The target is a post-transcriptional regulator from the Terrabacteria group.

Target sequence: MDFEFSSKEELYQRVKPALRAKAMELKRLGYSHIKENDVWNYLIETKWCKAHDLMLSDIVNDILRANNEKIDMYLKEKLNGDRTQYFDKNLEIL

Starting nanobody, numbered sequentially along the chain: QVQLQESGGGLVQPGGSLRLSCAASGTKYEPFMMGWYRQAPGKERELVASIIGDDNTYYAESVEGRFTISRDNVKNTLYLQMNSLKPEDTAMYYCRDRLLGSWGQGTQVTVSS

Modelled complex:
């Protein structure tokens, strides 16, 4: 497949059906708090930045095959990290 | 069709610094997933640093803390700032658009006394 994109927007539009399908799957399986952009950011931060090579088919497969439990853990770690940082700044004198 | 051209390589002493540039030319082009790779003699090409969008970056363990990837979207230029250079950093350095798969021609970095 010829993989020539001139912008992030073109890539996003090409993969948006996969993101929508994944979000619908997540909703069906009880992960209604995980949105399309959460899946996108999860894959950027945990897989795509360090991948040696990327193709459109790899990106689509990664979206559709992303492990729902790992995405959920990623989001929990993000929230817990923020909360831990907040607690450290405001830790009670006990 | 996009052409990538690296520059900024050279000979430098250990502990020195270099800044590599990768200029994109050709038709209108807005890179998204870019990377710097290097290949030392007798070794396989390895990913050194990557950037997705403006601020999602990755660094190989061997260069983390010493190298910084950045980009100028107005000039369509990707940069690699290399500090505290070591002889082990000696290699041909290539920039790559990771979505297009395009490679530049490479720029040589040599770190030696």
């Amino acid at each position: 497949m010829d993989f020539e994109f001139s912008s992030k927007e073109e890539l996003y539009q090409r993969v948006k059906p996969a993101l929508r399908a994944k979000a619908m799957e997540l909703k069906r399986l009880g992960y209604s708090h995980i949105k399309e952009n959460d899946v996108w950011n999860y894959l950027i931060e945990t897989k795509w930045c360090k991948a040696h090579d990327l193709m459109l088919s790899d990106i689509v497969n990664d979206i559709l095959r992303a492990n729902n439990e790992k995405i959920d853990m990623y989001l929990k770690e993000k929230l817990n990290g923020d909360r831990t940082q907040y607690f450290d700044k405001n830790l009670e004198i006990l | 069709q996009v052409q990538l051209q690296e520059s900024g390589g050279g000979l430098v002493q250990p502990g020195g610094s270099l800044r590599l540039s990768c200029a994109a030319s050709g038709t209108k082009y807005e890179p998204f997933m870019m990377g710097w790779y290097r290949q030392a003699p007798g070794k396989e090409r390895e990913l050194v640093a990557s950037i997705i969008g403006d601020d999602n970056t990755y660094y190989a363990e061997s260069v983390e803390g010493r190298f910084t990837i950045s980009r100028d979207n107005v000039k369509n230029t990707l940069y690699l700032q290399m500090n505290s250079l070591k002889p082990e950093d000696t290699a041909m350095y290539y920039c790559r658009d990771r979505l297009l798969g395009s490679w530049g021609q490479g720029t040589q970095v040599t770190v030696s006394s």

All structures and binding changes here are computed predictions, unconfirmed by measurement.

Round 1 makes E30L/F32Y in the nanobody's CDR1. E30 only grazes the target's S6 and S7, while F32 packs against its K8, L11 and W40. Following these mutations, the nanobody is predicted to bind more strongly, and the variant becomes the baseline. L30 makes no lasting contact, but Y32 keeps the old packing, adds the target's S7 and forms a backbone-to-backbone hydrogen bond with its S6. The loop may simply sit better, though neither mutation can be credited alone.

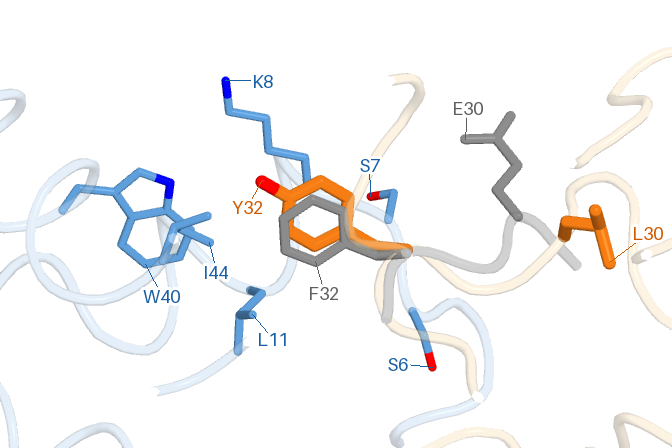
F32Y and E30L near the target's S6, K8, L11 and W40, with old side chains gray, new ones orange and target residues blue. Here and below, any dashes link polar atoms that lie close in one sampled model; the text counts only contacts that most of the models share.

Round 2 tries Y29S/L100S. Y29 in CDR1 has no steady partner, and L100 in CDR3 just brushes the target's F3. Of the baseline and this variant, the better predicted binder is the variant, which takes over. Both serines touch the target only lightly, and the nanobody's M33 loses some packing, so the contacts don't explain the gain.

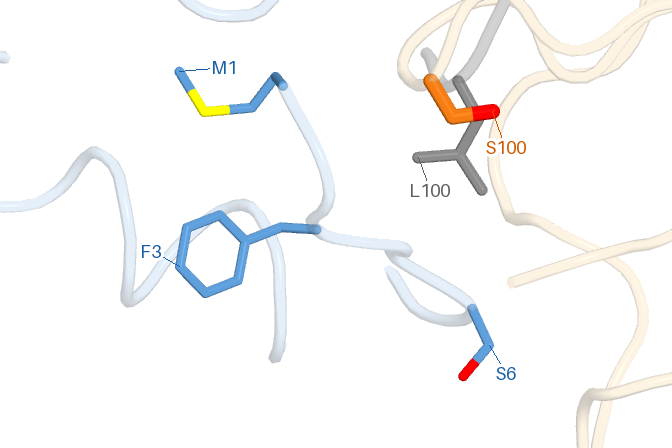
L100S with the target's M1, F3 and S6.

Round 3 is S29K/R98Y/L99I. S29 grazes the target's S6. In CDR3, R98 hydrogen-bonds to the backbone of the target's W48 and A51, and L99 packs on its F5 and L11. The variant shows much poorer predicted binding and is dropped. K29 finds no partner, I99 loses F5, and Y98 keeps only the A51 bond while leaning on the target's L54. Backbone carbonyls near a helix end tend to welcome positive charge, so losing the arginine may be costly.

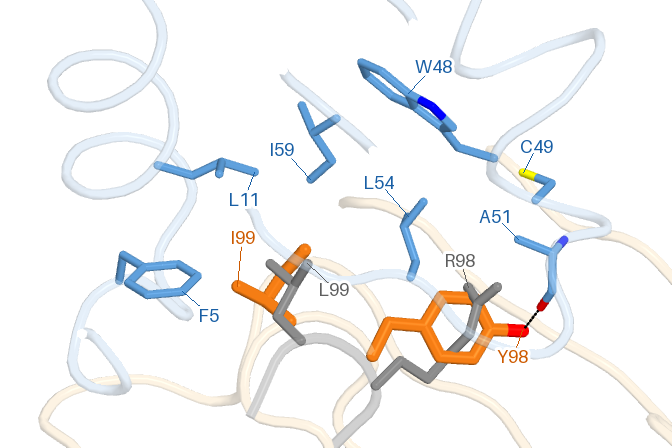
L99I and R98Y near the target's F5, L11, W48, A51 and L54.

Round 4 combines S29D/S50W/L99I. S29 and L99 sit as before, and S50 in CDR2 hydrogen-bonds to the backbone of the target's C49. With these mutations, the nanobody is expected to bind far more weakly, so the baseline stays. No reliable bound structure emerges. Tryptophan may be too large for a spot where serine reaches the target's main chain.

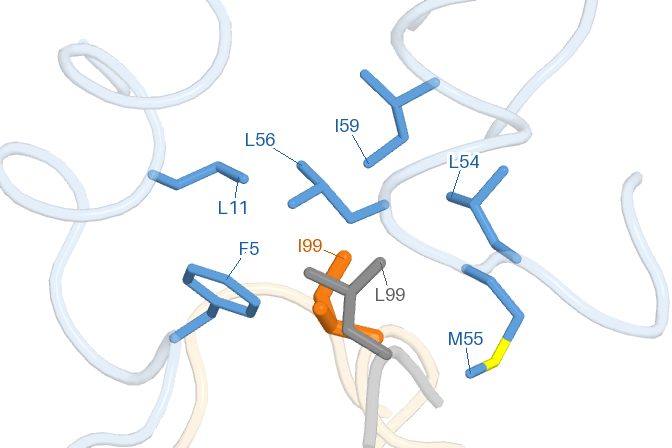
L99I with the target's F5, L11, L54 and I59.

Round 5 brings S50I/I52T/L99F. Alongside the S50 bond and L99 packing, this touches CDR2's I52, which rests on the target's I44, W48 and C49. Between baseline and variant, the prediction strongly favors the baseline. The variant cannot be placed with confidence. Plausibly, the chemistry of CDR2 is now backwards, with a hydroxyl removed from a hydrogen-bonding site and another added to a greasy one.

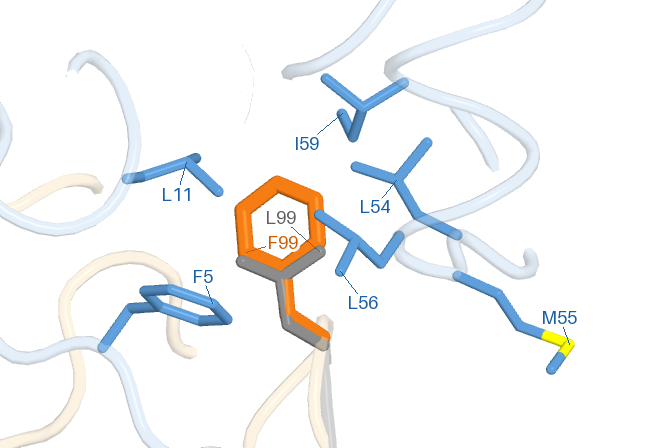
L99F near the target's F5, L11, L56 and I59, with the variant laid onto the earlier design's pose.

Round 6 tests L30M/I52F/R96Y. L30 skims the target's S6, I52 sits on its hydrophobic patch around W48, and R96 in CDR3 forms a salt bridge with its D53. This variant shows far poorer computed binding and is set aside. Its position on the target is uncertain, but tyrosine cannot replace the charge pair, and phenylalanine may crowd the patch.

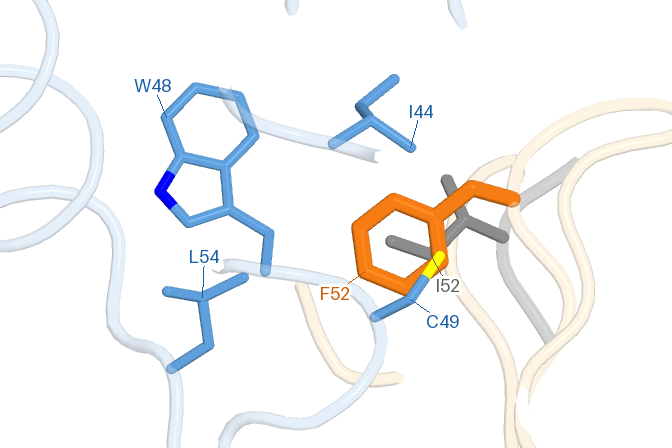
I52F with the target's I44, W48, C49 and L54.

Round 7 pairs N56G/L99F. N56 in CDR2 packs on the target's I44, and L99 on its F5 and L11. After the change, the nanobody is predicted to bind more weakly, and the baseline holds. F99 extends its reach to the target's L56 and I59, and the nanobody's D55 picks up I44 and a salt bridge to the target's K8. G56, however, hardly touches anything. Glycine may loosen CDR2, or the larger ring may fit less comfortably than its added contacts suggest.

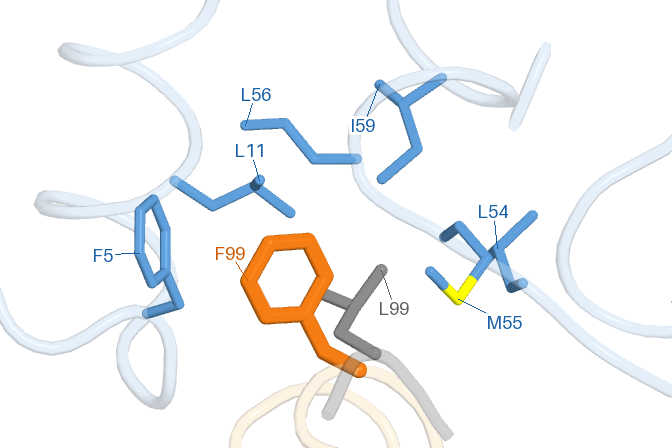
L99F among the target's F5, L11, L56 and I59.

Round 8 makes Y32F/R98A. Y32 packs on the target's S7, K8, L11 and W40, while R98 bonds to the backbone of its W48 and A51. Of the two designs, the baseline is by far the better predicted binder and is kept. F32 retains all that packing and even adds the target's I44, whereas A98 loses both bonds and merely brushes its L54. That makes R98A the likelier culprit.

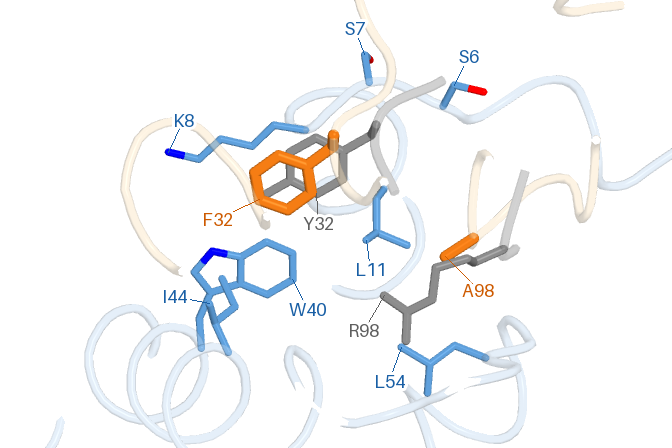
Y32F and R98A near the target's K8, L11, W40 and L54.

Round 9 is S50H/Y58L, both in CDR2. S50 bonds to the backbone of the target's C49, and Y58 lies against its C49 and K50. The variant shows much poorer predicted binding and is discarded. Both new residues keep those contacts, but the nanobody's framework suffers: Y37 and R45 lose hydrogen bonds to the target's H52, and L47 leaves its K50. The nanobody's R96 gains a bond to H52, yet the bulkier histidine or smaller leucine seems to unseat the neighboring surface.

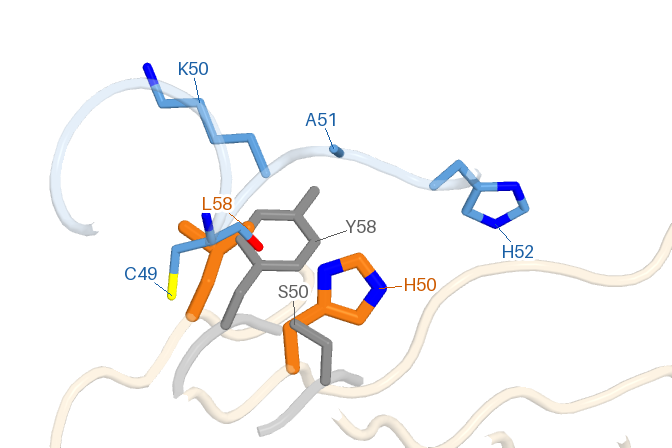
Y58L and S50H beside the target's C49, K50, A51 and H52.

Round 10 tries M33F/Y58V. M33 in CDR1 packs on the target's L54, and Y58 on its C49 and K50. With this pair, the nanobody is expected to bind much more weakly, leaving the baseline in place. F33 adds the target's L11, W48 and I59, and V58 keeps the tyrosine's partners, so the contacts offer no clear explanation. A rigid ring may fit less well than flexible methionine, or valine may cover too little surface.

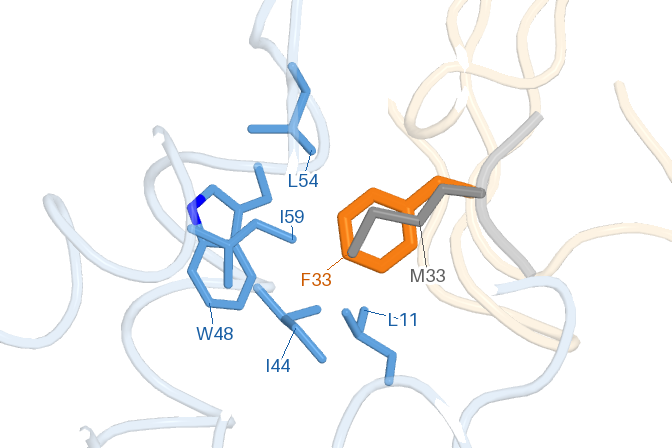
M33F with the target's L11, W48, L54 and I59.

Round 11 introduces P31F/Y58W. P31 in CDR1 lightly touches the target's F5 and S6, and Y58 again rests on its C49 and K50. The better binder in the prediction is the baseline, which stays. F31 packs on the target's E4 and S6, and W58 keeps the old partners, but the nanobody's L47 loses K50. Tryptophan may disturb its neighbor, or CDR1 may miss proline's stiffness.

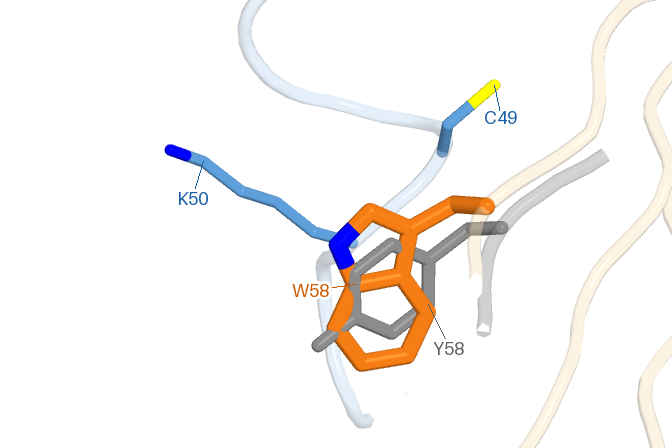
Y58W with the target's C49 and K50.

Round 12 combines Y32T/D97Y/R98W. Y32 covers the target's surface around K8 and L11, D97 in CDR3 has no steady contact, and R98 bonds to the target's backbone. The variant shows far poorer modelled binding and is dropped. It has no dependable pose. Shrinking position 32 while removing the positive charge at 98 could weaken two anchors at once.

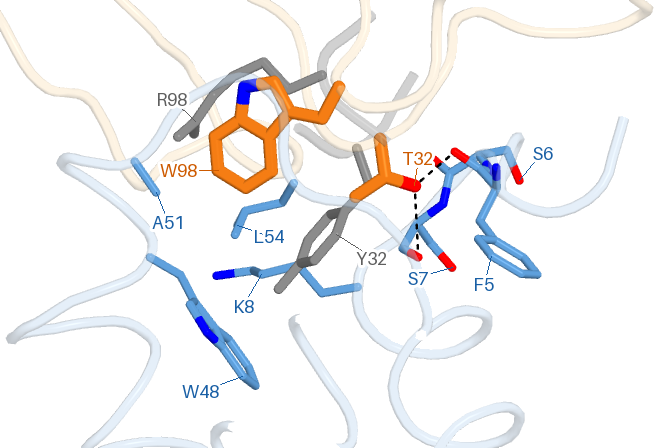
Y32T and R98W near the target's S6, K8, W48 and A51.

Round 13 makes Y32L/S50T/R98K. Y32 packs on the target's S7, K8, L11 and W40, S50 bonds to the backbone of its C49, and R98 to that of its W48 and A51. Following these mutations, the nanobody is predicted to bind more strongly, and this becomes the baseline. L32 gives up W40 but lies along the target's F5 through K8 and L11, making a backbone-to-backbone bond with F5. T50 keeps its bond and adds packing on C49, while K98 bonds to the backbone of C49 and A51.

Elsewhere in the nanobody, S29 gains a hydrogen bond to the target's S6, and D55 and N56 engage its K8, although I52 and L99 each lose a packing partner. The trio probably works by refining the fit while preserving each position's chemistry: hydrophobic, small with a hydroxyl, and positive.

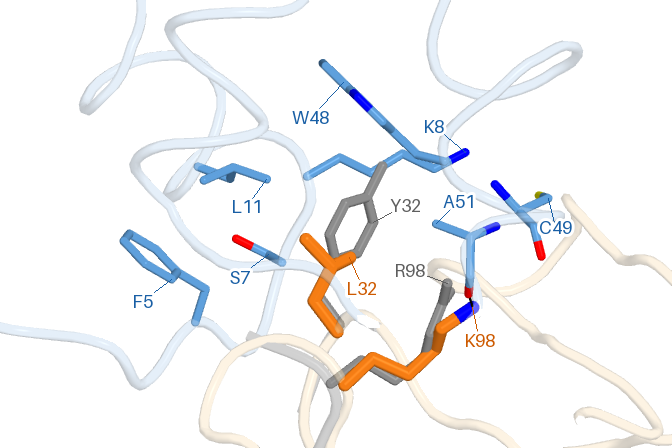
Y32L and R98K with the target's F5, K8, L11, C49 and A51.

Round 14 tests L32I/N56R/L99Y. L32 lies along the target's F5 to K8 stretch, N56 bonds to its K8 and packs on its I44, and L99 now rests on its L54 and I59. Of baseline and variant, the baseline is much the better predicted binder and remains. The variant finds no convincing placement. Arginine could repel K8, isoleucine's branching could upset the backbone pairing, and tyrosine brings a hydroxyl into a greasy site.

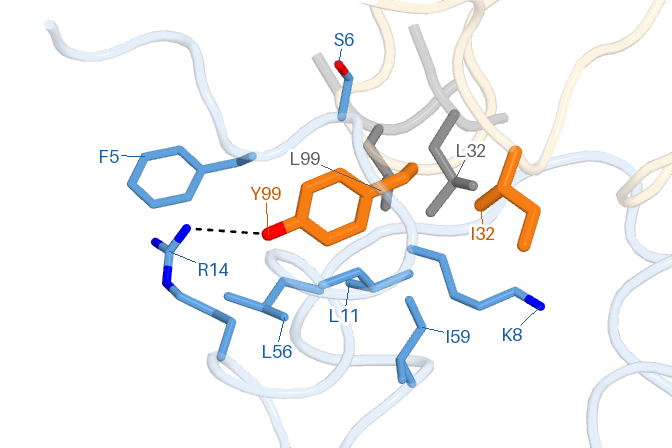
L99Y and L32I near the target's F5, K8, L11 and I59.

Round 15 is S29M/L30Y/D55Y. S29 hydrogen-bonds to the target's S6, L30 grazes the same residue, and D55 in CDR2 forms a salt bridge with the target's K8. The variant shows much poorer predicted binding and is not kept. Its bound structure is too uncertain to read, but trading two polar partners for bulky side chains is a plausible cause.

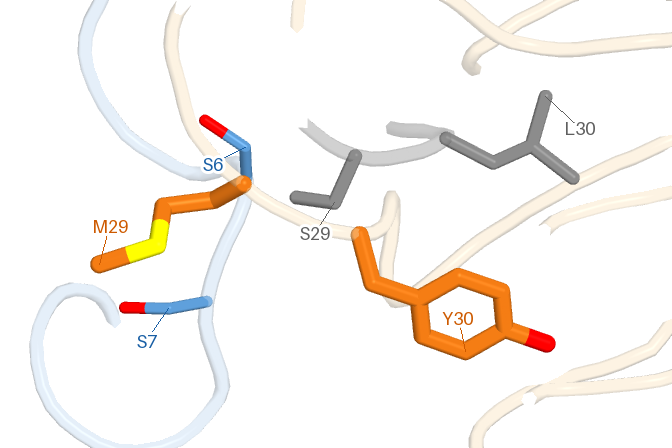
S29M and L30Y beside the target's S6 and S7.

Round 16 pairs T57D/L99I. T57 in CDR2 just reaches the target's C49, and L99 packs on its L54 and I59. With these mutations, the nanobody is expected to bind more weakly, so the baseline stands. D57 remains marginal, while I99 keeps I59 and trades L54 for the target's F5. Leucine's shape may suit this site better, though the added charge could also be responsible.

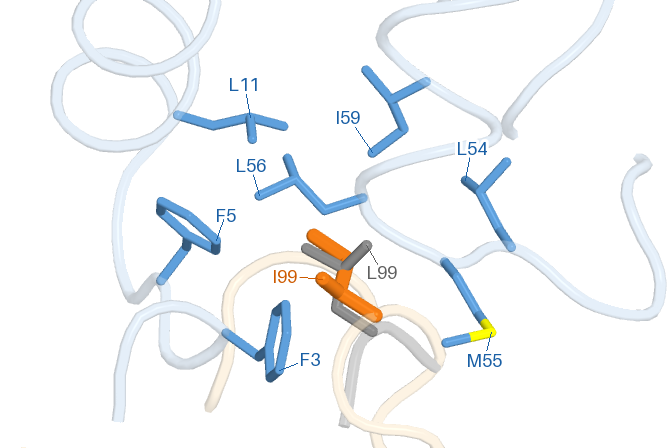
L99I among the target's F5, L54 and I59.

The best design overall comes from round 13. It differs from the start by Y29S/E30L/F32L/S50T/R98K/L100S and is predicted to bind far better, with a confidently modelled interface.

Final sequence: QVQLQESGGGLVQPGGSLRLSCAASGTKSLPLMMGWYRQAPGKERELVATIIGDDNTYYAESVEGRFTISRDNVKNTLYLQMNSLKPEDTAMYYCRDKLSGSWGQGTQVTVSS

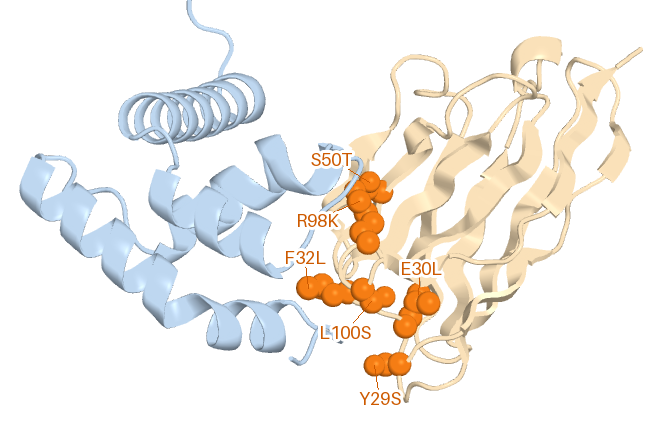
The final complex, with the target pale blue, the nanobody pale orange and side chains that differ from the start as orange spheres.

The predictions favor a nanobody that grips this target's exposed backbone. Around the target's C49 and A51, that means a small hydroxyl residue at nanobody position 50 and a positive one at 98. Framework residues Y37 and R45 hold the target's H52, and R96 pairs with its D53. At the target's N-terminal end, the favored arrangement has nanobody L32 along F5 to L11, S29 bonding to S6, and D55 and N56 meeting K8. The nanobody's M33, I52 and L99 supply medium-sized hydrophobic side chains for the target's W48, L54 and I59, while Y58 covers its C49 and K50.

Because mutations always came in groups, these preferences are inferences. Still, the predictions argue against bulk at nanobody position 50, losing the charge at 96 or 98, replacing Y58, and adding aromatic rings merely to collect more contacts.